Biochemist: The target is plasmid stabilization system protein ParE, from Opitutaceae.

Target sequence: MKASFNRLAEAELIAAARYLQTEAGLGREFLNEYQAWEGRTRRFPASCPEIAPGVRCGFLKRFKYHVTYTIRGDTLRILYVRSARQAPLRNLLRG

Starting nanobody: QVQLQESGGGLVQPGGSLRLSCAASGTDFPVQITGWYRQAPGKERELVASILGDVNVKYAESVEGRFTISRDNVKNTLYLQMNSLKPEDTAMYYCRDLLTQSWGQGTQVTVSS

Predicted structure:
């Protein structure tokens, strides 16, 4: 299965990694956890719970980040990458 | 700190091919979020291609279908395969670690008859 990013979700992932690198020197470790999660989720795309029709949310346990995605044919489409400390999403408008 | 060294530039005729390499050191995982940029004389640096993880690649519209970004995690090396080269591809090519925002020193690509 392929993967792709909404432009804002890609910016969120990069910003999170840079923040963790600057504040704790852990930016690469965050990216490693994301990539392991993405690899598992590309193999088992329906494994994460739905939070809205066709929208699923995974969790990066070490760094406490949510990754929101949809499945488009053979593509895992990443919509959001947000810290678990952020307020819950109210509107899922990204595609 | 990651250190980046580009190679593989040179002079090539239009329609030719080159493969650029970016060797990374100073980390076990230098190419998790990386990209190739280019700067033609008198222009700003522009993103040519980027790779995030194993499968998430992006290309500038002007190079899509002609250029291929890839990496070898064993060698800690990022590649840019450039096919069907055009005179407008003439530039200094840089690799960049997008996590630390570190730049390489660049390698010149010149496409001319």
């Amino acid at each position: 299965m392929k993967a792709s990013f909404n432009r804002l979700a890609e910016a969120e992932l990069i910003a999170a990694a840079r923040y963790l690198q600057t504040e704790a020197g852990l930016g690469r470790e965050f990216l490693n956890e994301y990539q392991a999660w993405e690899g598992r989720t590309r193999r088992f795309p329906a494994s994460c719970p739905e939070i809205a029709p066709g929208v699923r949310c995974g969790f990066l346990k070490r760094f406490k980040y949510h990754v929101t995605y949809t499945i488009r044919g053979d593509t895992l489409r990443i919509l959001y990458v947000r810290s678990a400390r952020q307020a819950p999403l109210r509107n899922l408008l990204r595609g | 700190q990651v250190q980046l060294q580009e190679s593989g530039g040179g002079l090539v005729q239009p329609g030719g091919s080159l493969r650029l390499s970016c060797a990374a050191s100073g980390t076990d995982f230098p190419v998790q979020i990386t990209g190739w940029y280019r700067q033609a004389p008198g222009k700003e640096r522009e993103l040519v291609a980027s790779i995030l993880g194993d499968v998430n690649v992006k290309y500038a519209e002007s190079v899509e279908g002609r250029f291929t970004i890839s990496r070898d995690n064993v060698k800690n090396t990022l590649y840019l395969q450039m096919n069907s080269l055009k005179p407008e591809d003439t530039a200094m090519y840089y690799c960049r670690d997008l996590l630390t925002q570190s730049w390489g020193q660049g390698t010149q690509v010149t496409v001319s008859s």

Structural biologist: Every structure and binding outcome here is a computed prediction, not a measurement.

Biochemist: How does the nanobody with Val55→Gly and Asn56→Ser fare compared with its parent, the starting design?

Structural biologist: It is predicted to fare far worse. In the parent's CDR2, Val55 rests against the target's Ala3 and Arg42, and Asn56 against its Phe5. The mutant has no reliable pose. Shortening both side chains probably removes support along the target's strand, though I can't separate their effects.

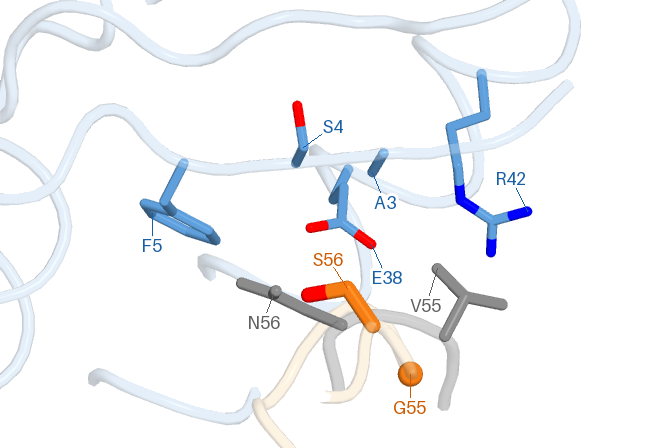
Val55→Gly and Asn56→Ser are overlaid on the parent's pose, with old side chains gray, new ones orange, and target residues including Ala3, Phe5 and Arg42 blue. These views use one predicted model apiece and draw its polar contacts as dashes; the text goes by what most predictions agree on, which may be fewer bonds.

Biochemist: True or false: the mutant with Gln32→Glu and Leu98→Phe binds less tightly than the parent.

Structural biologist: True, far less tightly in the prediction. Gln32 in CDR1 touches the target's Leu31 and hydrogen-bonds to its Gln35, while Leu98 in CDR3 makes a backbone hydrogen bond to target Arg18. The mutant can't be placed with confidence, so the new charge, the bulkier ring or both could be responsible.

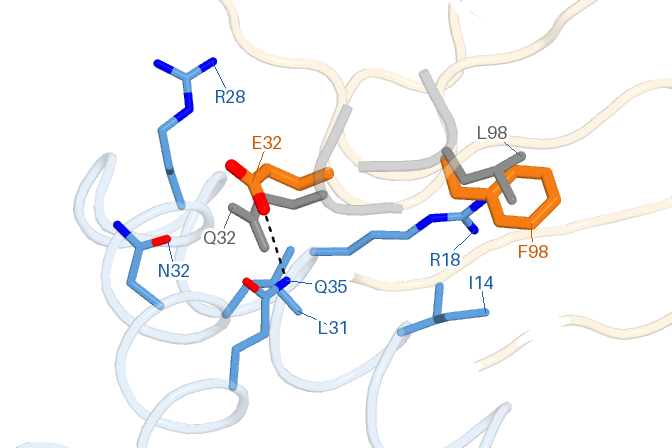
Gln32→Glu and Leu98→Phe are shown with target Ile14, Arg18, Leu31 and Gln35.

Biochemist: Characterise the binding outcome of Leu99→Tyr.

Structural biologist: Predicted binding is severely impaired. Leu99 in CDR3 nestles among the target's Ala17, Arg18, Gln21, Gly27, Arg28 and Leu31. With tyrosine, no convincing complex emerges. I infer that this hollow between helices has little room for a long ring with a polar tip.

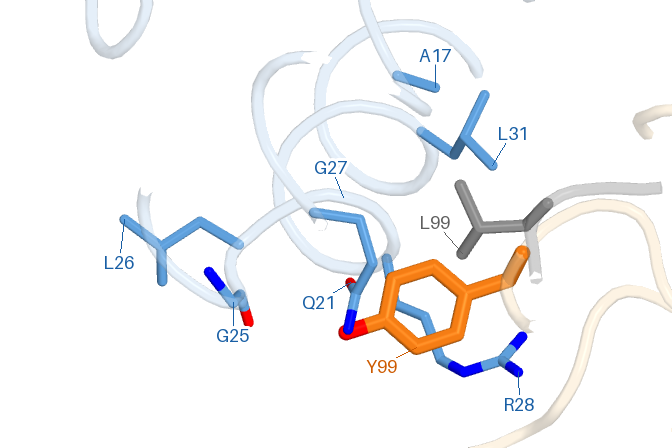
Leu99→Tyr is overlaid on the parent's pose among target Ala17, Gln21, Gly27, Arg28 and Leu31.

Biochemist: How do Asp97→Leu and Leu98→Phe fare together?

Structural biologist: Far worse than the parent, by prediction. These CDR3 positions supply a salt bridge from Asp97 to target Arg28 and the backbone bond to target Arg18. Leucine cannot pair with a charge, and phenylalanine may crowd the loop, but the mutant's pose is too uncertain to tell which matters.

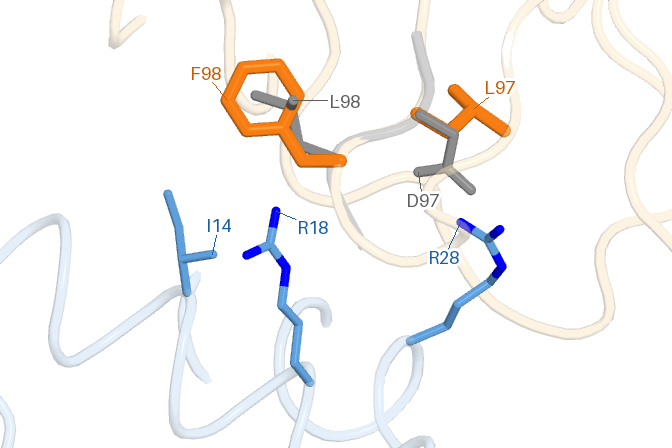
Asp97→Leu and Leu98→Phe are overlaid on the parent's pose beside target Ile14, Arg18 and Arg28.

Biochemist: True or false: Gly53→Val with Lys58→Ala weakens binding.

Structural biologist: False; it is predicted to bind more tightly and becomes the parent. In CDR2, Gly53 only grazes target Gln35, whereas valine lies against target Tyr34. Alanine gives up Lys58's salt bridge to target Glu10 and finds no lasting contact.

Elsewhere, the binder's Leu52 and Leu98 reach target Ile14, and its Asn73 gains a backbone hydrogen bond to target Arg28, though losses include the Asp97 salt bridge. Added nonpolar contact plausibly outweighs the lost charge pairs, but neither mutation is tested alone.

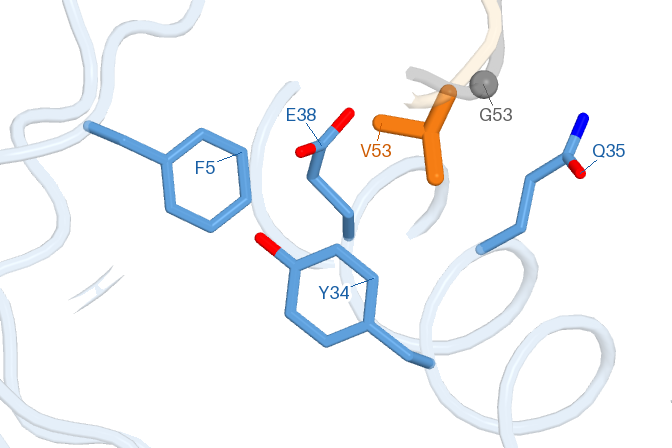
Gly53→Val is shown with target Phe5, Tyr34, Gln35 and Glu38.

Biochemist: What is the binding outcome of Leu98→Arg with Leu99→Val?

Structural biologist: Greatly impaired binding is predicted. The parent's Leu98 meets target Ile14 and Arg18, and its Leu99 fills the hollow by target Ala17 and Gly27. The mutant has no dependable placement. Arginine might be repelled by target Arg18, and valine may be too short for the hollow.

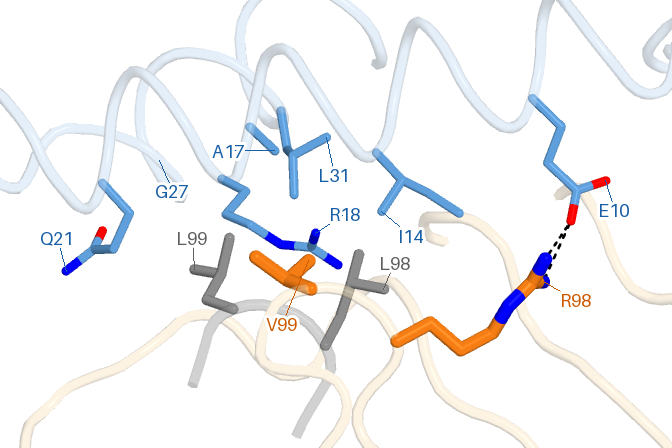
Leu98→Arg and Leu99→Val are shown with target Ile14, Ala17, Arg18, Gln21 and Gly27.

Biochemist: How does Leu99→Ile fare on its own?

Structural biologist: It is computed to fare far worse. Leucine contacts the target's Ala17, Gln21, Gly27 and Arg28, yet its isomer yields no trustworthy pose. Isoleucine is equally large and similarly hydrophobic but branches nearer the backbone, which suggests that shape matters at this site.

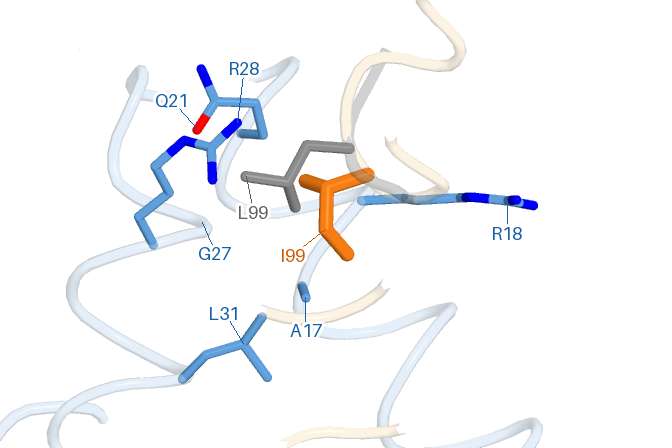
Leu99→Ile is shown with target Ala17, Gln21, Gly27 and Arg28.

Biochemist: True or false: the Ala58→Arg and Gln101→Asp mutant binds less tightly than the parent.

Structural biologist: False; modelled binding is tighter, and both mutations carry forward. Where alanine has no steady partner, Arg58 forms a salt bridge with target Glu10 and hydrogen-bonds to the backbone of target Phe5. It also lies along target Arg7 despite their like charges. In CDR3, Gln101 leans on target Arg18, which aspartate hardly reaches.

The binder's Phe29 also gains contact with target Arg28 and Glu29, and its Gln32 bonds to target Asn32, while the Asn73 bond and Leu98's contact with target Ile14 disappear. Arginine's reach and multiple hydrogen-bond donors offer a likely explanation, but the gain belongs to the pair.

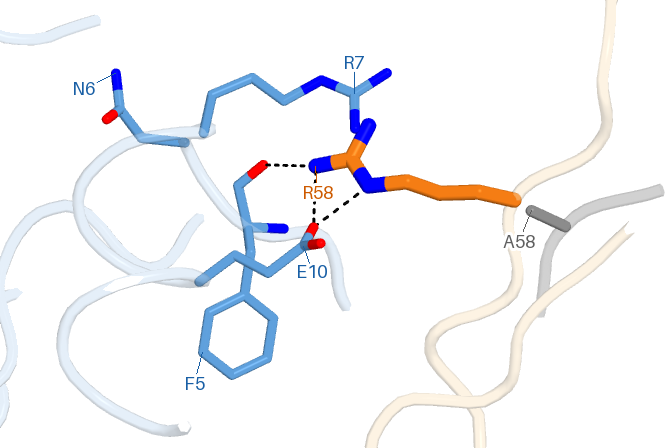
Ala58→Arg is shown with target Phe5, Asn6, Arg7 and Glu10.

Biochemist: Characterise the outcome of Asp97→Pro.

Structural biologist: Computed binding is badly impaired. In this parent, Asp97 again forms its salt bridge with target Arg28. Proline removes the charge and constrains the backbone, and either could explain why the mutant lacks a credible pose.

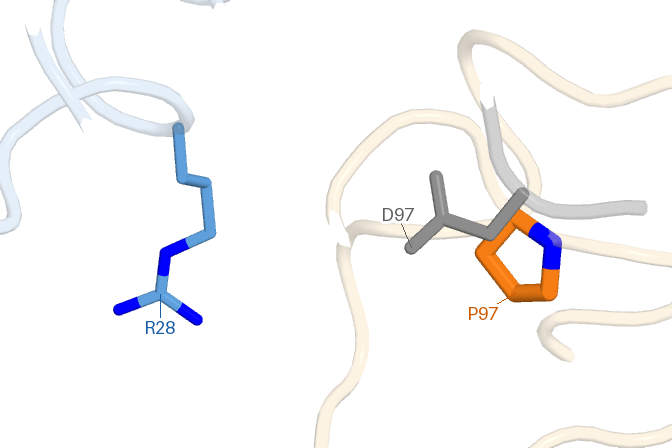
Asp97→Pro is shown with target Arg28.

Biochemist: How does Pro30→Asn with Val55→Gly compare with the parent?

Structural biologist: It is expected to fare far worse. Position 30 in CDR1 only brushes target Arg28 with either residue. Glycine loses Val55's hold on target Ala3 and Arg42. The binder's Phe29 also leaves target Arg28 and Glu29, and its Leu52 leaves target Ile14, although its Asp54 gains contact with target Glu38. Both mutants containing Gly55 do poorly, suggesting that valine matters, though each carries a second mutation.

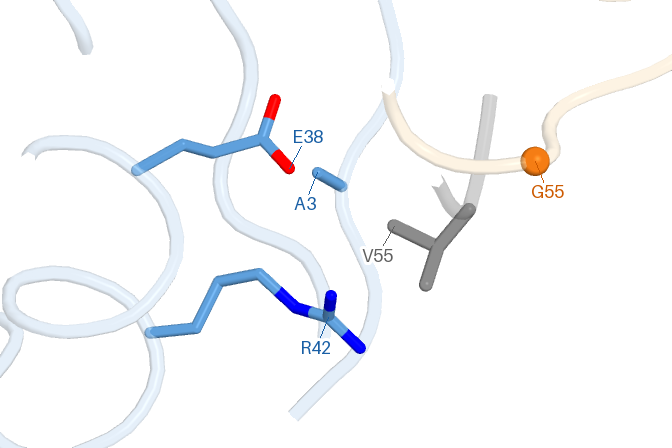
Val55→Gly is shown with target Ala3, Glu38 and Arg42.

Biochemist: True or false: Phe29→Asp with Asn56→Leu loosens binding.

Structural biologist: True, predicted binding is weaker. Phe29 in CDR1 covers target Arg28 and Glu29, while aspartate keeps only Arg28. The parent's Asn56 touches target Ala3 and Phe5 and hydrogen-bonds to the target's Ser4 backbone and Glu38. Leucine touches target Phe5 and Glu10 but cannot make those side-chain bonds, and the binder's Val55 loses target Arg42. Losing either the ring or the polar bonds could be the cost.

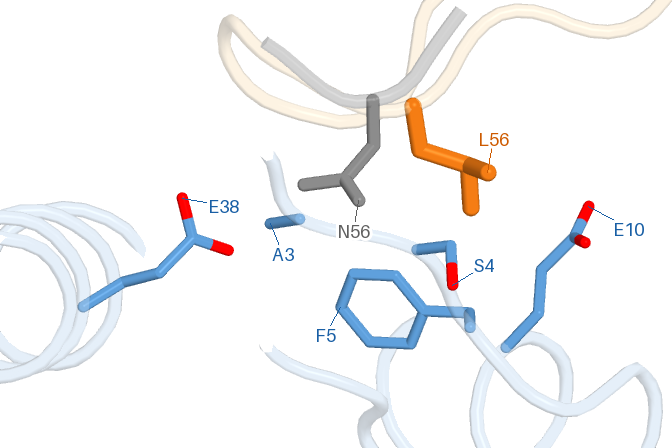
Asn56→Leu is shown with target Ala3, Ser4, Phe5, Glu10 and Glu38.

Biochemist: What happens to binding with Leu52→Ile and Asp54→Thr?

Structural biologist: It is predicted to be roughly unchanged, so the parent stays. In CDR2, Leu52 contacts the target's Phe5, Glu10, Leu13 and Ile14, and isoleucine retains only Glu10. Asp54 skims target Gln35, whereas threonine settles against it and hydrogen-bonds to target Glu38. The binder's Asn56 trades its bonds to target Ser4 and Glu38 for one to Glu10. Gains and losses may simply cancel.

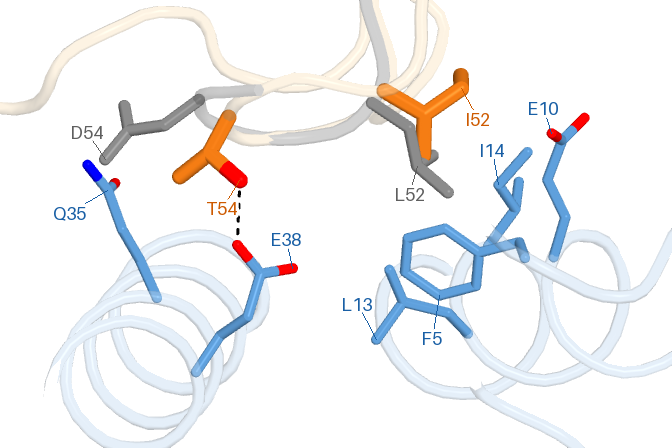
Leu52→Ile and Asp54→Thr are shown with target Phe5, Glu10, Leu13, Ile14, Gln35 and Glu38.

Biochemist: How does Gln32→Ser fare?

Structural biologist: Worse, according to the prediction. Gln32 sits against target Leu31 and hydrogen-bonds to target Asn32 and Gln35, while serine makes only glancing contact with target Arg28 and Leu31. The binder's Phe29, Leu52 and Val55 also lose some packing. Serine seems too short to reach this helix effectively.

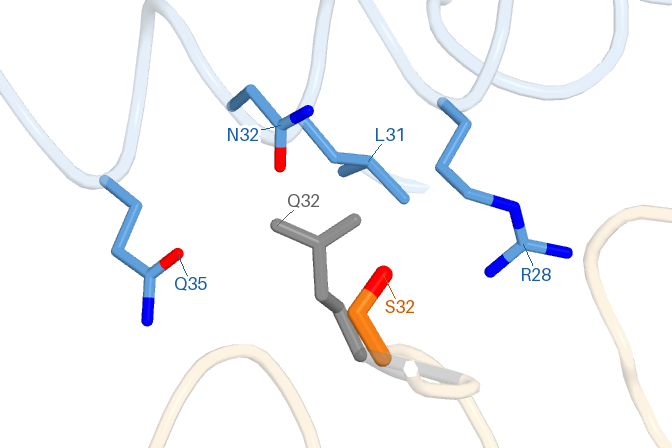
Gln32→Ser is shown with target Arg28, Leu31, Asn32 and Gln35.

Biochemist: True or false: the Gln32→Leu mutant binds less tightly than the parent.

Structural biologist: False; it is expected to bind more tightly and becomes the parent. Leucine gives up glutamine's hydrogen bonds but fits against target Leu31 and Gln35. The binder's Phe29 gains target Asn32, while its Asn56 loses target Ala3 and the bonds to target Ser4 and Glu38. Together with serine's result, this suggests that filling the space with an uncharged side chain matters more here than hydrogen bonding.

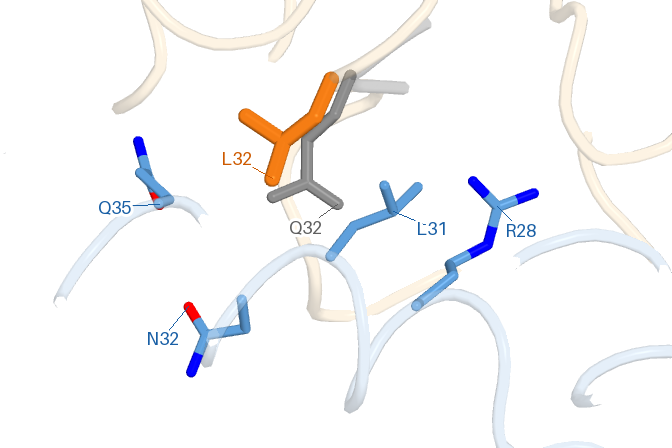
Gln32→Leu is shown with target Arg28, Leu31, Asn32 and Gln35.

Biochemist: Characterise the outcome of Leu52→Met with Asn56→Arg.

Structural biologist: Modelled binding is strongly impaired. In this parent, Leu52 touches target Phe5 and Glu10; methionine touches target Phe5, Leu13 and Ile14. Asn56 lies against target Ser4 and Phe5; arginine keeps Phe5 and forms a salt bridge with target Glu10. The binder's Asp101 gains a salt bridge to target Arg18, while its Asp54 and Val55 lose packing against target Gln35 and Arg42, respectively. These mixed changes don't explain so large a drop.

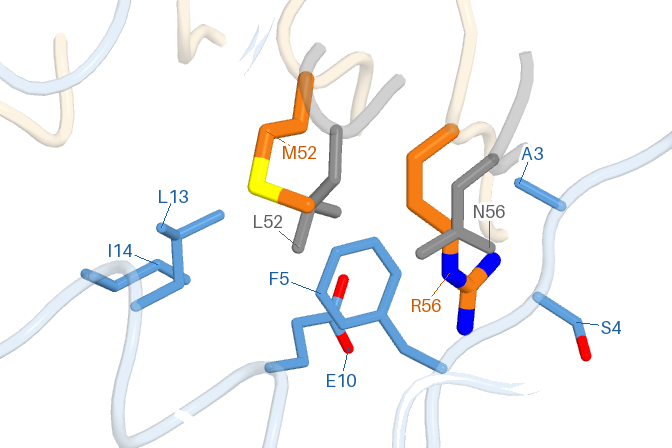
Leu52→Met and Asn56→Arg are shown with target Ser4, Phe5, Glu10, Leu13 and Ile14.

Biochemist: How does Leu32→Phe with Asp54→Ala fare?

Structural biologist: Far worse than the parent, in the prediction. Phenylalanine keeps leucine's contacts with target Leu31 and Gln35 and adds target Asn32. Asp54 now touches and hydrogen-bonds to target Gln35, despite sitting near the like-charged target Glu38, whereas alanine scarcely reaches either. The lost bond or an awkwardly large ring could be responsible.

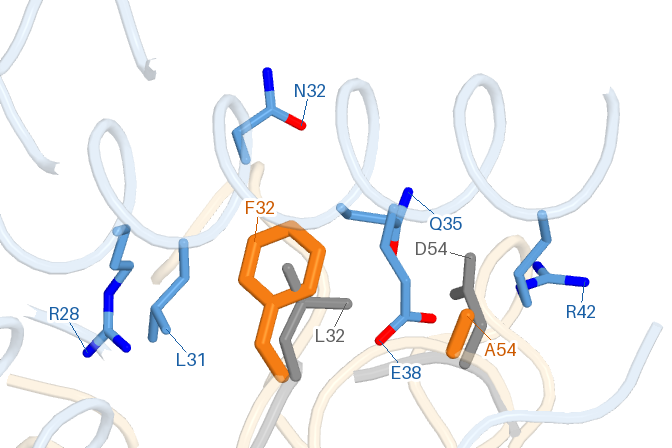
Leu32→Phe and Asp54→Ala are shown with target Leu31, Asn32, Gln35 and Glu38.

Biochemist: Which design is best overall?

Structural biologist: The one carrying Gln32→Leu, Gly53→Val, Lys58→Arg and Gln101→Asp relative to the start. It is predicted to bind far better than the starting nanobody, with a confidently modelled interface.

Final sequence: QVQLQESGGGLVQPGGSLRLSCAASGTDFPVLITGWYRQAPGKERELVASILVDVNVRYAESVEGRFTISRDNVKNTLYLQMNSLKPEDTAMYYCRDLLTDSWGQGTQVTVSS

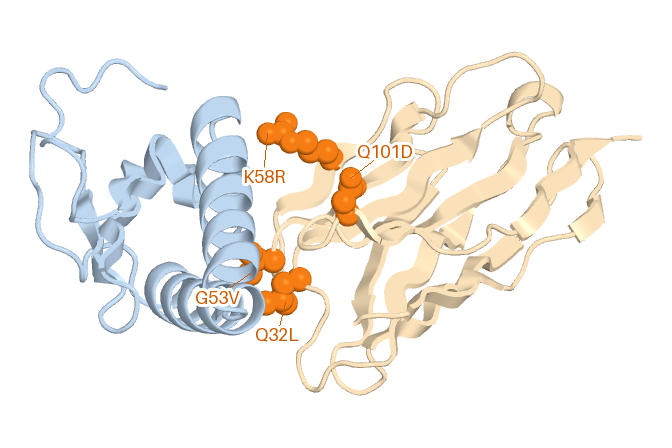
The final complex shows the target in pale blue and the binder in pale orange, with side chains that differ from the start as orange spheres.

Biochemist: What does this target want from a binder?

Structural biologist: The predictions favor well-fitted nonpolar side chains on its helices. On the binder, that means leucine at 99 in the hollow by target Ala17 and Gly27, and leucine at 32 against target Leu31 and Gln35. Single mutations support both choices.

Paired mutations give less direct support to the binder's Phe29 over target Arg28 and Glu29, Val53 on target Tyr34, and Val55 and Asn56 along the target's strand. The favored polar links run from binder Arg58 to target Glu10 and the Phe5 backbone, from binder Asp97 to target Arg28, and from a small polar residue at 54 to target Gln35 or Glu38.

The predictions disfavor tyrosine or isoleucine at binder position 99, proline at 97 and serine at 32. With less certainty, they also argue against glycine at 55 and against replacing Asn56 or Leu98. An extra salt bridge or a larger ring does not guarantee better predicted binding.